# Editing a minibinder against a DUF4237 protein

The target was a DUF4237 domain-containing protein from Clostridium sartagoforme, or possibly one domain of it.

Target sequence: MLKPGSKIDRYGGNNGTFFAEEGITIPQRAMAADSDFSTYNIYEIKREIPMRQEEIAPWFDEVGGGIQYQINPEFVKIIRSKLMPGESLIDGLIRLGYLKRL

The starting design was a helical minibinder of 94 residues: GDEELDEMNEELDASPEDNLEEELEHLYKRFLRLFGGLSAEAKAKLEKLYEEAKKSLKKVKGDPKAQKPVLRQFIKHVEDLRERVRAKLAKAAQ

Computed backbone of the complex, before any changes:
């Protein structure tokens, strides 16, 4: 569970369920070289979100070692059931008061 | 976020820790089906991710607590790959 006030970030689109500790380096994220690094957002937790926290394993010849958060899949299903037609997962989380995009 | 990916993550959470190499192969075969209509390049990238995941599991053989995060990272990297491929196809259709 991430508490209100915590900051997390993400390189990627608004339908992803994985985030990282805000501000870790790209090598610590172990992302593929052909990732879209121009799509970057920081989020503040406004209501507790059930998340799994894990250290990022080395991959793509990158060291890893950053902290990754994944929204609990059962919670993702609950949120998907509440989305408006065409609404992305992250926009729904913002509308429902779980996240604020900074 | 695809519902199939949500199911894969749930199944991983429930998987016995003594079968994680078999679970990786199972996940790979499911992803191959999801990639069935995609380019040879996309399938080759998926295969490379699978081979790298196998190497990572070997490095932590005998440590299930370290092995499960490897499988979660595999799922994440495939999800990221699928997102990039779908975005490229959508752009090409414009």
């Amino acid at each position: 569970m991430l508490k209100p006030g915590s900051k997390i970030d993400r390189y990627g689109g608004n339908n992803g369920t994985f985030f990282a500790e805000e501000g870790i380096t790209i090598p610590q994220r172990a992302m593929a070289a052909d990732s879209d690094f121009s799509t970057y957002n920081i989020y503040e937790i406004k209501r507790e979100i059930p998340m799994r926290q894990e250290e990022i394993a080395p991959w793509f010849d990158e060291v890893g070692g950053g902290i990754q958060y994944q929204i609990n899949p059962e919670f993702v299903k609950i949120i998907r059931s509440k989305l408006m037609p065409g609404e992305s997962l992250i926009d729904g989380l913002i509308r429902l008061g779980y996240l604020k995009r900074l | 976020g695809d519902e199939e990916l949500d199911e894969m993550n749930e199944e991983l959470d429930a998987s016995p820790e003594d079968n994680l190499e078999e679970e990786l192969e199972h996940l790979y075969k499911r992803f191959l089906r999801l990639f069935g209509g995609l380019s040879a390049e996309a399938k080759a990238k998926l295969e490379k991710l699978y081979e790298e995941a196998k190497k990572s599991l070997k490095k932590v053989k005998g440590d299930p607590k370290a092995q499960k995060p490897v499988l979660r990272q595999f799922i994440k990297h495939v999800e990221d790959l699928r997102e990039r491929v779908r975005a490229k196809l959508a752009k090409a259709a414009q």

The target's site included a loop carrying the aromatics Trp59 and Phe60, strands presenting Arg10, Phe18, Arg52, Glu54, Gln68 and Gln70, and a helical stretch from Pro73 to Arg80. The binder faced it with helices 1, 3 and 4.

All structures and outcomes here were computed, not measured. Each design was made from, and compared with, the best one so far, called the template. Edits always refer to binder residues.

## 1. L49F+V70Y

Leu49 in helix 3 lay against the target's Trp59 and Phe60, while Val70 in helix 4 only grazed Trp59. The design ranked about level with the template and was set aside. Phe49 met the target's Ala32 and Phe60, and Tyr70 reached Ala57, Pro58 and Trp59. Losses elsewhere, including binder Glu52's hydrogen bond to Trp59, may have offset the added packing.

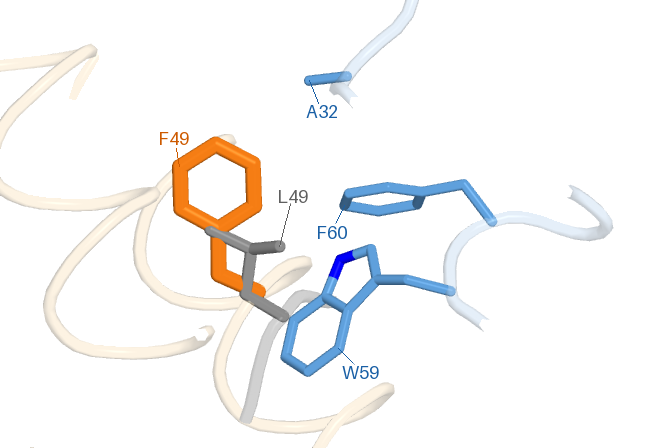
L49F near target Ala32, Trp59 and Phe60, with the old side chain gray, the new one orange and target residues blue. Throughout, dashed lines are the polar contacts of just the one model drawn; the text goes by what most predictions agree on, which may be fewer bonds.

## 2. E10Y+A66M+P69T

Glu10 in helix 1 formed a salt bridge with the target's Lys77. In helix 4, Ala66 had no stable contact and Pro69 rested against target Glu54. Predicted affinity was higher, and this design became the template. Tyr10 lay against the target's Glu74, Met66 reached Ala57, and Thr69 hydrogen-bonded to Glu54, which proline cannot do. Any of the three could have contributed.

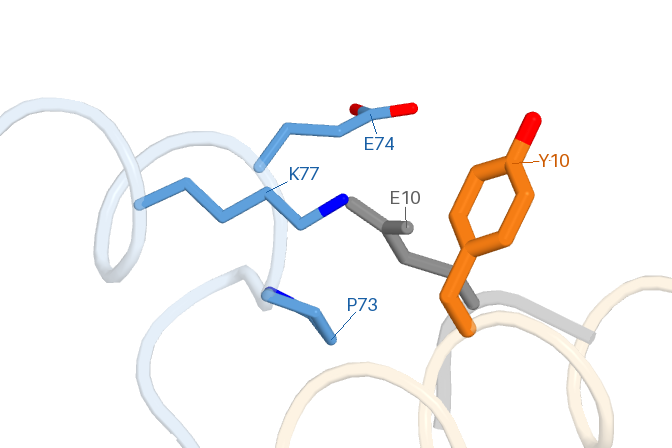
E10Y near target Pro73, Glu74 and Lys77.

## 3. E47K+E83D

Neither Glu47 in helix 3 nor Glu83 in helix 4 held a lasting target contact in the template. The pair was predicted to improve binding, and both edits were carried forward. Lys47 stayed off the interface, Asp83 brushed the target's Asn15 and Gly16, and binder Glu79 settled against target Thr17. These small changes did not clearly explain the gain.

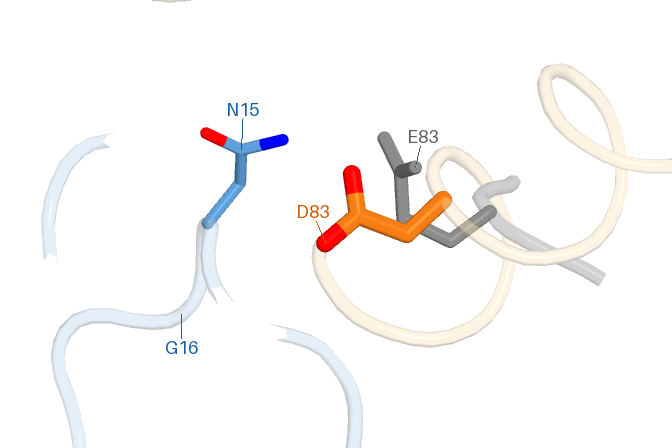
E83D near target Asn15 and Gly16.

## 4. K76Q

Lys76 in helix 4 lay along the target's Phe18. Predicted affinity was essentially unchanged, so lysine stayed. Gln76 kept the ring contact, suggesting that a positive charge was dispensable in this template. Binder Glu79 lost its hydrogen bonds to target Thr17 without an evident net cost.

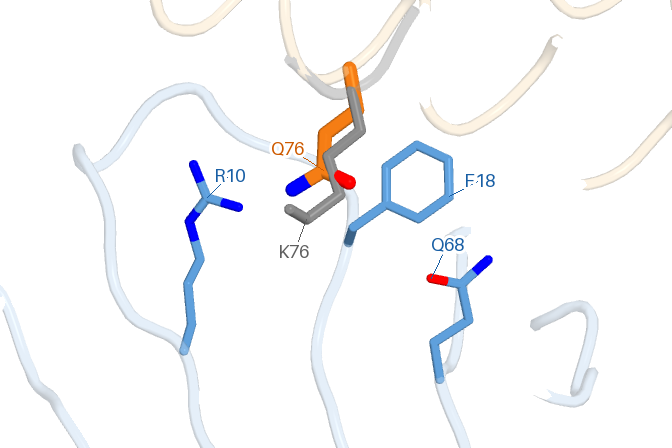
K76Q near target Arg10, Phe18 and Gln68.

## 5. H77F

His77 in helix 4 sat against the target's Trp59 and Phe60. The design ranked higher and became the template. Phe77 touched the same rings, and binder Lys76 gained a hydrogen bond to target Gln68. Phenylalanine probably suited this aromatic patch because it offers a ring without polar nitrogens that must shed water on burial.

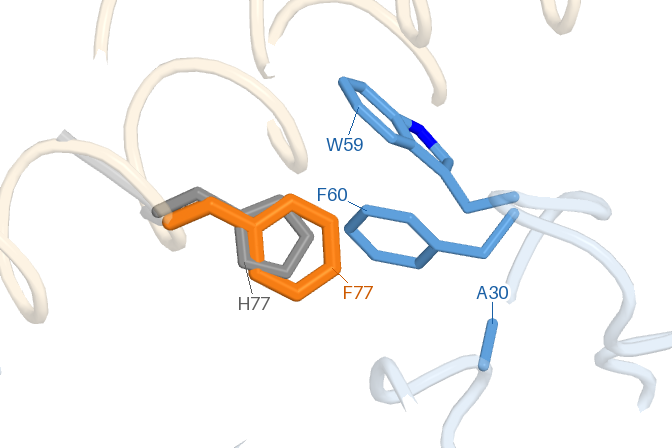
H77F near target Ala30, Trp59 and Phe60.

## 6. D6S+F74L

Asp6 in helix 1 touched the target's Val76 and paired with Arg80, while Phe74 in helix 4 contacted target Trp59. The ranking hardly moved, and neither edit was kept. Ser6 met the target's Pro73, and Leu74 still reached Trp59. Unless the effects cancelled, neither that salt bridge nor a ring at position 74 was essential.

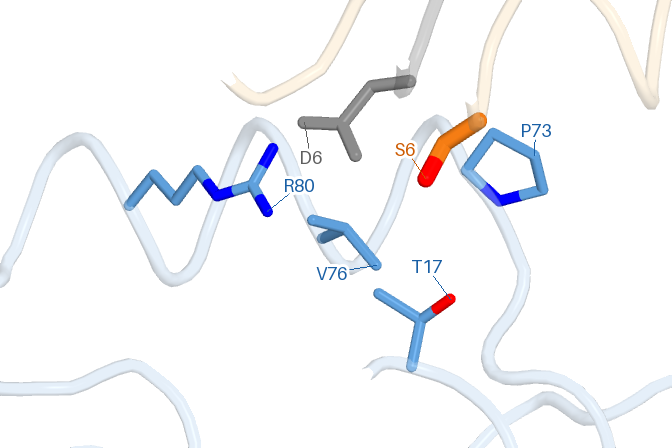
D6S near target Thr17, Pro73, Val76 and Arg80.

## 7. N9D+A53F

Asn9 in helix 1 hydrogen-bonded to the target's Gln70 and touched Pro73. Ala53 in helix 3 sat against target Trp59. Predicted affinity was far lower, and the template stood. The binder shifted, with Asp9 pairing with target Arg80 and binder Asp2 losing that partner. Phe53 still met Trp59, but its bulk may have disturbed the fit. The lost Gln70 bond was another possible cause.

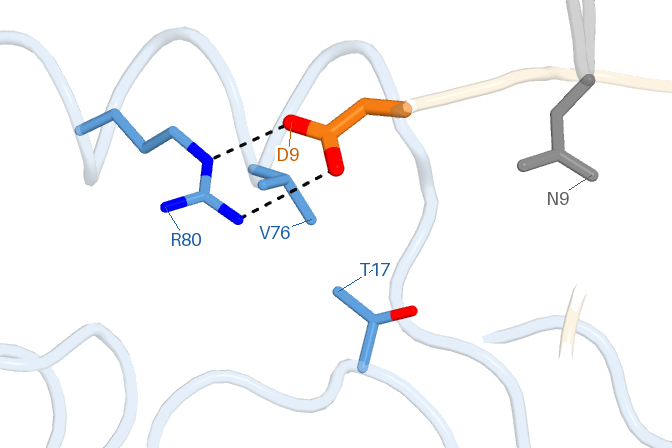
N9D near target Thr17, Val76 and Arg80, with the old binder laid onto the new pose.

## 8. L49I+K76L

Leu49 touched the target's Phe60, and Lys76 contacted Phe18 while hydrogen-bonding to Gln68. This design ranked lower and was dropped. Ile49 met target Trp59 instead. Leu76 kept the Phe18 contact but had no polar tip for Gln68, and binder Asp80 lost its salt bridge to target Arg10. Those polar losses plausibly mattered, though the edit at 49 may have shared the blame.

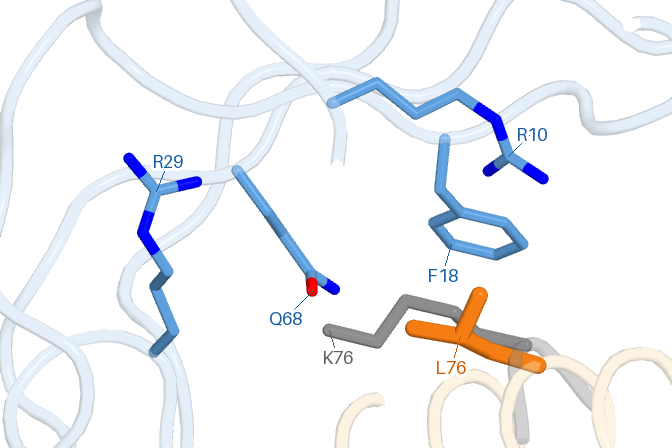
K76L near target Arg10, Phe18, Arg29 and Gln68.

## 9. E52Q

Glu52 in helix 3 lay across the target's Trp59 and Phe60. Swapping its acid for an amide was predicted to impair binding, so glutamate remained. Gln52 gained a hydrogen bond to Trp59, but binder Leu49 and Phe77 both lost Phe60, and binder Ser56 traded its backbone partner from target Pro58 to Phe60. The new bond apparently did not repay the disturbed packing.

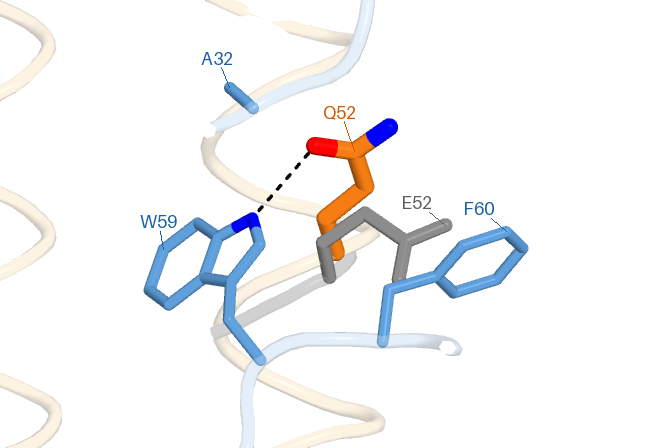
E52Q near target Ala32, Trp59 and Phe60.

## 10. A53G

The methyl group of Ala53 rested against the target's Trp59. Removing it left the ranking about the same, and the template was retained. Gly53 only skimmed the ring, which suggested that the methyl contributed little.

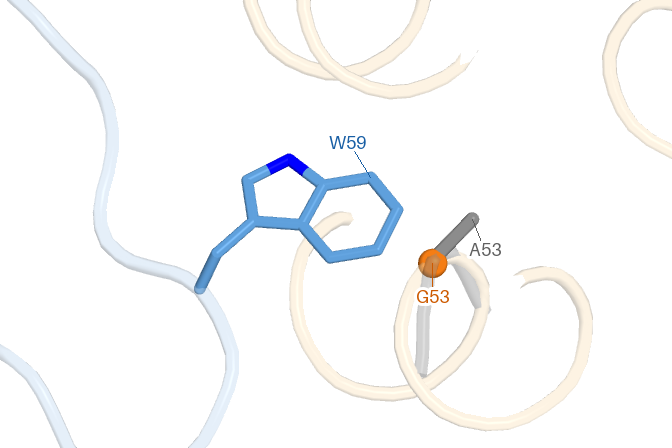
A53G beside target Trp59.

## 11. A53E+F77Q

Ala53 touched the target's Trp59, and Phe77 touched both Trp59 and Phe60. The design ranked far lower and was discarded. Both new residues still met the aromatic patch, and Gln77 added a hydrogen bond to the backbone of target Ala32. Placing a charge and an amide against those rings probably cost too much in lost hydration, although the two effects could not be separated.

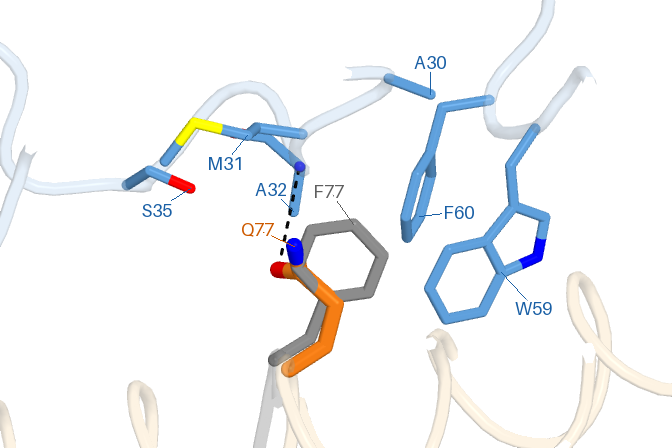
F77Q near target Ala30, Met31, Ala32, Ser35, Trp59 and Phe60.

## 12. K76A+D80A

Lys76 engaged the target's Phe18 and Gln68, and Asp80, one turn along helix 4, paired with target Arg10. Predicted affinity was lower, so both were left as they had been. Ala76 still touched Phe18, but Ala80 had no lasting partner. As in design 8, the Gln68 bond and Arg10 salt bridge vanished together, a likely source of the decline.

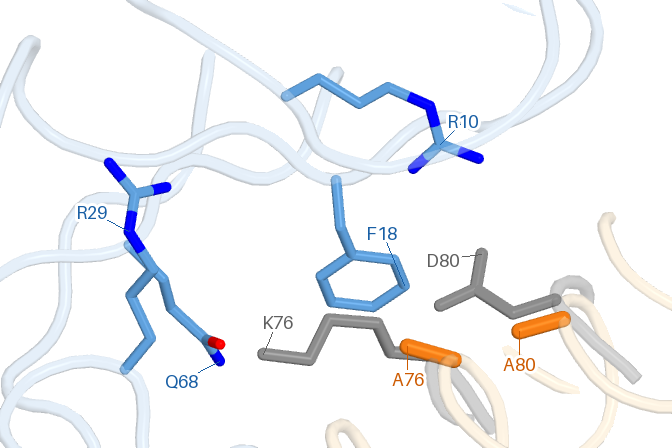
K76A and D80A near target Arg10, Phe18, Arg29 and Gln68.

## 13. R72E+E79T

In helix 4, Arg72 touched the target's Phe18 and paired with Glu54, despite lying close to the like-charged Arg52. Glu79 touched target Gly16 and hydrogen-bonded to Thr17. The edits were predicted to impair binding and were not adopted. Glu72 paired with target Arg52 but now faced the negative Glu54, which binder Thr69 also released. Thr79 lost touch with the target. The charge reversal seemed to exchange one repulsion for another while contacts were given up.

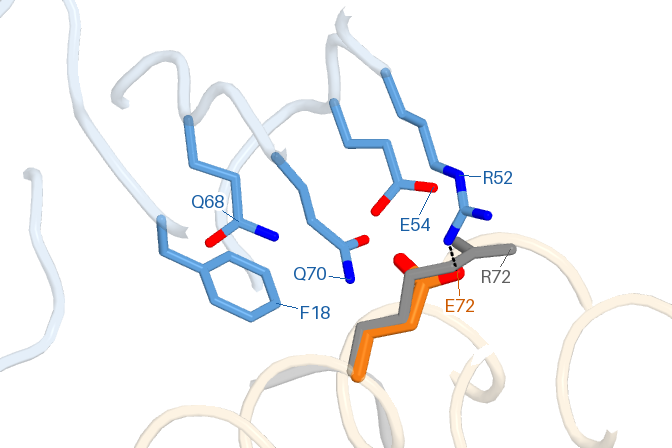
R72E near target Phe18, Arg52, Glu54, Gln68 and Gln70.

## 14. D2F+A53G

Asp2, near the start of helix 1, formed a salt bridge with the target's Arg80, and Ala53 touched Trp59. Predicted affinity held roughly steady, leaving the template in place. Phe2 lay against target Asn15 and Arg80, while Gly53 again made only slight contact. Since A53G alone had been neutral, the new packing probably about replaced the salt bridge.

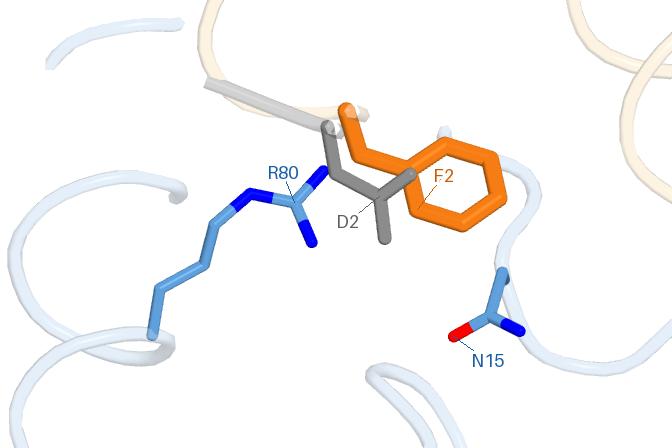
D2F near target Asn15 and Arg80.

## 15. E52K+D80E

Glu52 contacted the target's Trp59 and Phe60, and Asp80 paired with Arg10. The design ranked lower, and neither edit survived. Lys52 still touched both rings, whereas Glu80 lost the salt bridge and merely brushed target Tyr11. Keeping the charge at 80 was apparently not enough to hold Arg10, though the reversal at 52 could also have hurt.

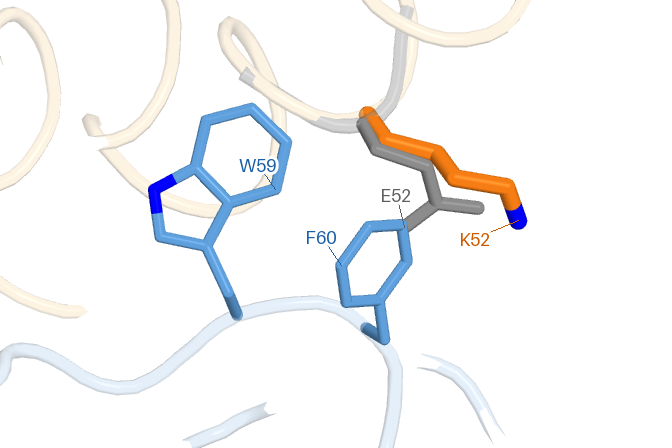
E52K near target Trp59 and Phe60.

## 16. A53D+R72Q

Ala53 sat against the target's Trp59, while Arg72 spanned Phe18, Arg52 and Glu54. Predicted affinity was lower, and the template did not change. Asp53 placed a charge against Trp59. Gln72 only grazed arginine's former partners, and binder Thr69 again lost target Glu54. Both replacements of Arg72 thus loosened that region, hinting that its length and charge helped organize it, but neither was tested alone.

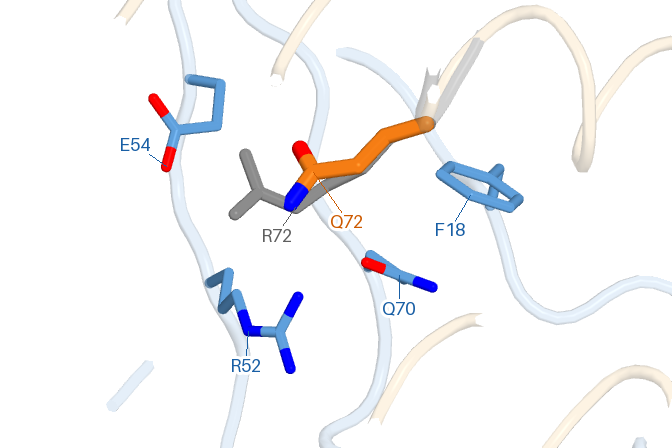
R72Q near target Phe18, Arg52, Glu54 and Gln70.

## 17. D2F+Y10I

Asp2 paired with the target's Arg80, and Tyr10 touched Glu74. This combination ranked higher and became the template. Phe2 met target Asn15, and Ile10 fitted against both Pro73 and Glu74. Binder Glu7 gained a salt bridge to target Lys77, and binder Asp83 a bond to the backbone of Asn15. Because D2F had appeared neutral earlier, the compact isoleucine was the likelier contributor, though it was never isolated.

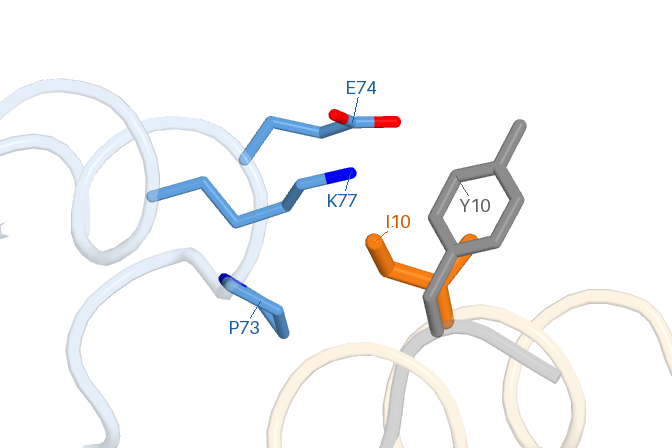
Y10I near target Pro73, Glu74 and Lys77.

## 18. D6R+I10Y+E79D

Asp6 touched the target's Val76 and Lys77 and paired with Arg80. Ile10 lay against target Pro73 and Glu74, and Glu79 bonded to Thr17. The three edits were predicted to impair binding and were rejected. In a shifted pose, Arg6 scarcely reached target Pro73, Tyr10 spread toward Arg52, Gln70 and Asn72, and the shorter Asp79 lost contact. The binder's hold on target Asn15 also disappeared. Repulsion between Arg6 and the target's basic helix may have contributed.

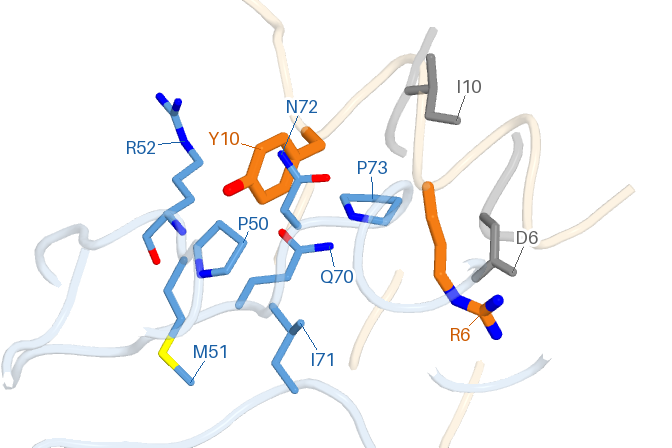
I10Y and D6R near target Pro50, Met51, Arg52, Gln70, Ile71, Asn72 and Pro73, with the old binder laid onto the new pose.

## The resulting binder

Design 17 was the best overall. It ranked far higher than the start and had a confidently predicted interface. Its net edits were D2F+E10I+E47K+A66M+P69T+H77F+E83D.

Final sequence: GFEELDEMNIELDASPEDNLEEELEHLYKRFLRLFGGLSAEAKAKLKKLYEEAKKSLKKVKGDPKMQKTVLRQFIKFVEDLRDRVRAKLAKAAQ

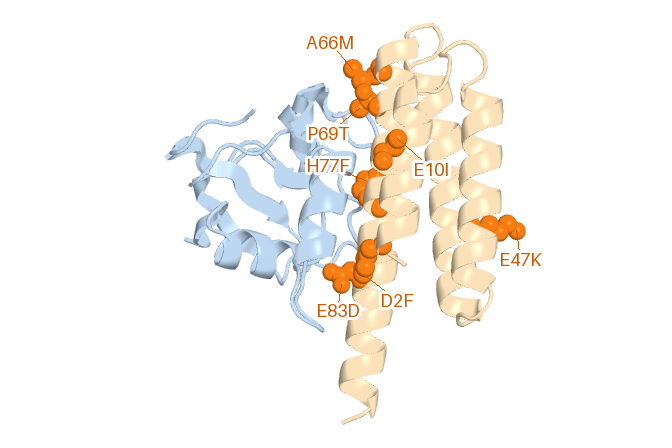
The final complex, with the target pale blue, the binder pale orange and side chains that differ from the start as orange spheres.

## What this target wants from a binder

The predictions favored nonpolar cover for the target's Trp59 and Phe60. Phenylalanine at binder position 77 was the clearest single gain, flanked by Leu49, Val70 and Phe74. Position 53 suited alanine or glycine, and position 52 did best as glutamate.

Along helix 4, the favored side chains were polar and matched to their partners: Thr69 and Arg72 for target Glu54, Lys76 for Phe18 and Gln68, Glu79 for Thr17, Asp80 for Arg10, and Asp83 for Asn15. Glutamine was tolerated at 76 in an earlier template. On helix 1, the best design placed a compact hydrophobe at 10 against target Pro73, Asn9 at Gln70, and acids at 6 and 7 facing Arg80 and Lys77.

The predictions argued against bulk or charge at binder position 53, glutamine at 77, arginine at 6, replacing Arg72, and losing the salt bridge to target Arg10. These warnings came from combined edits, so they remain inferences about each position.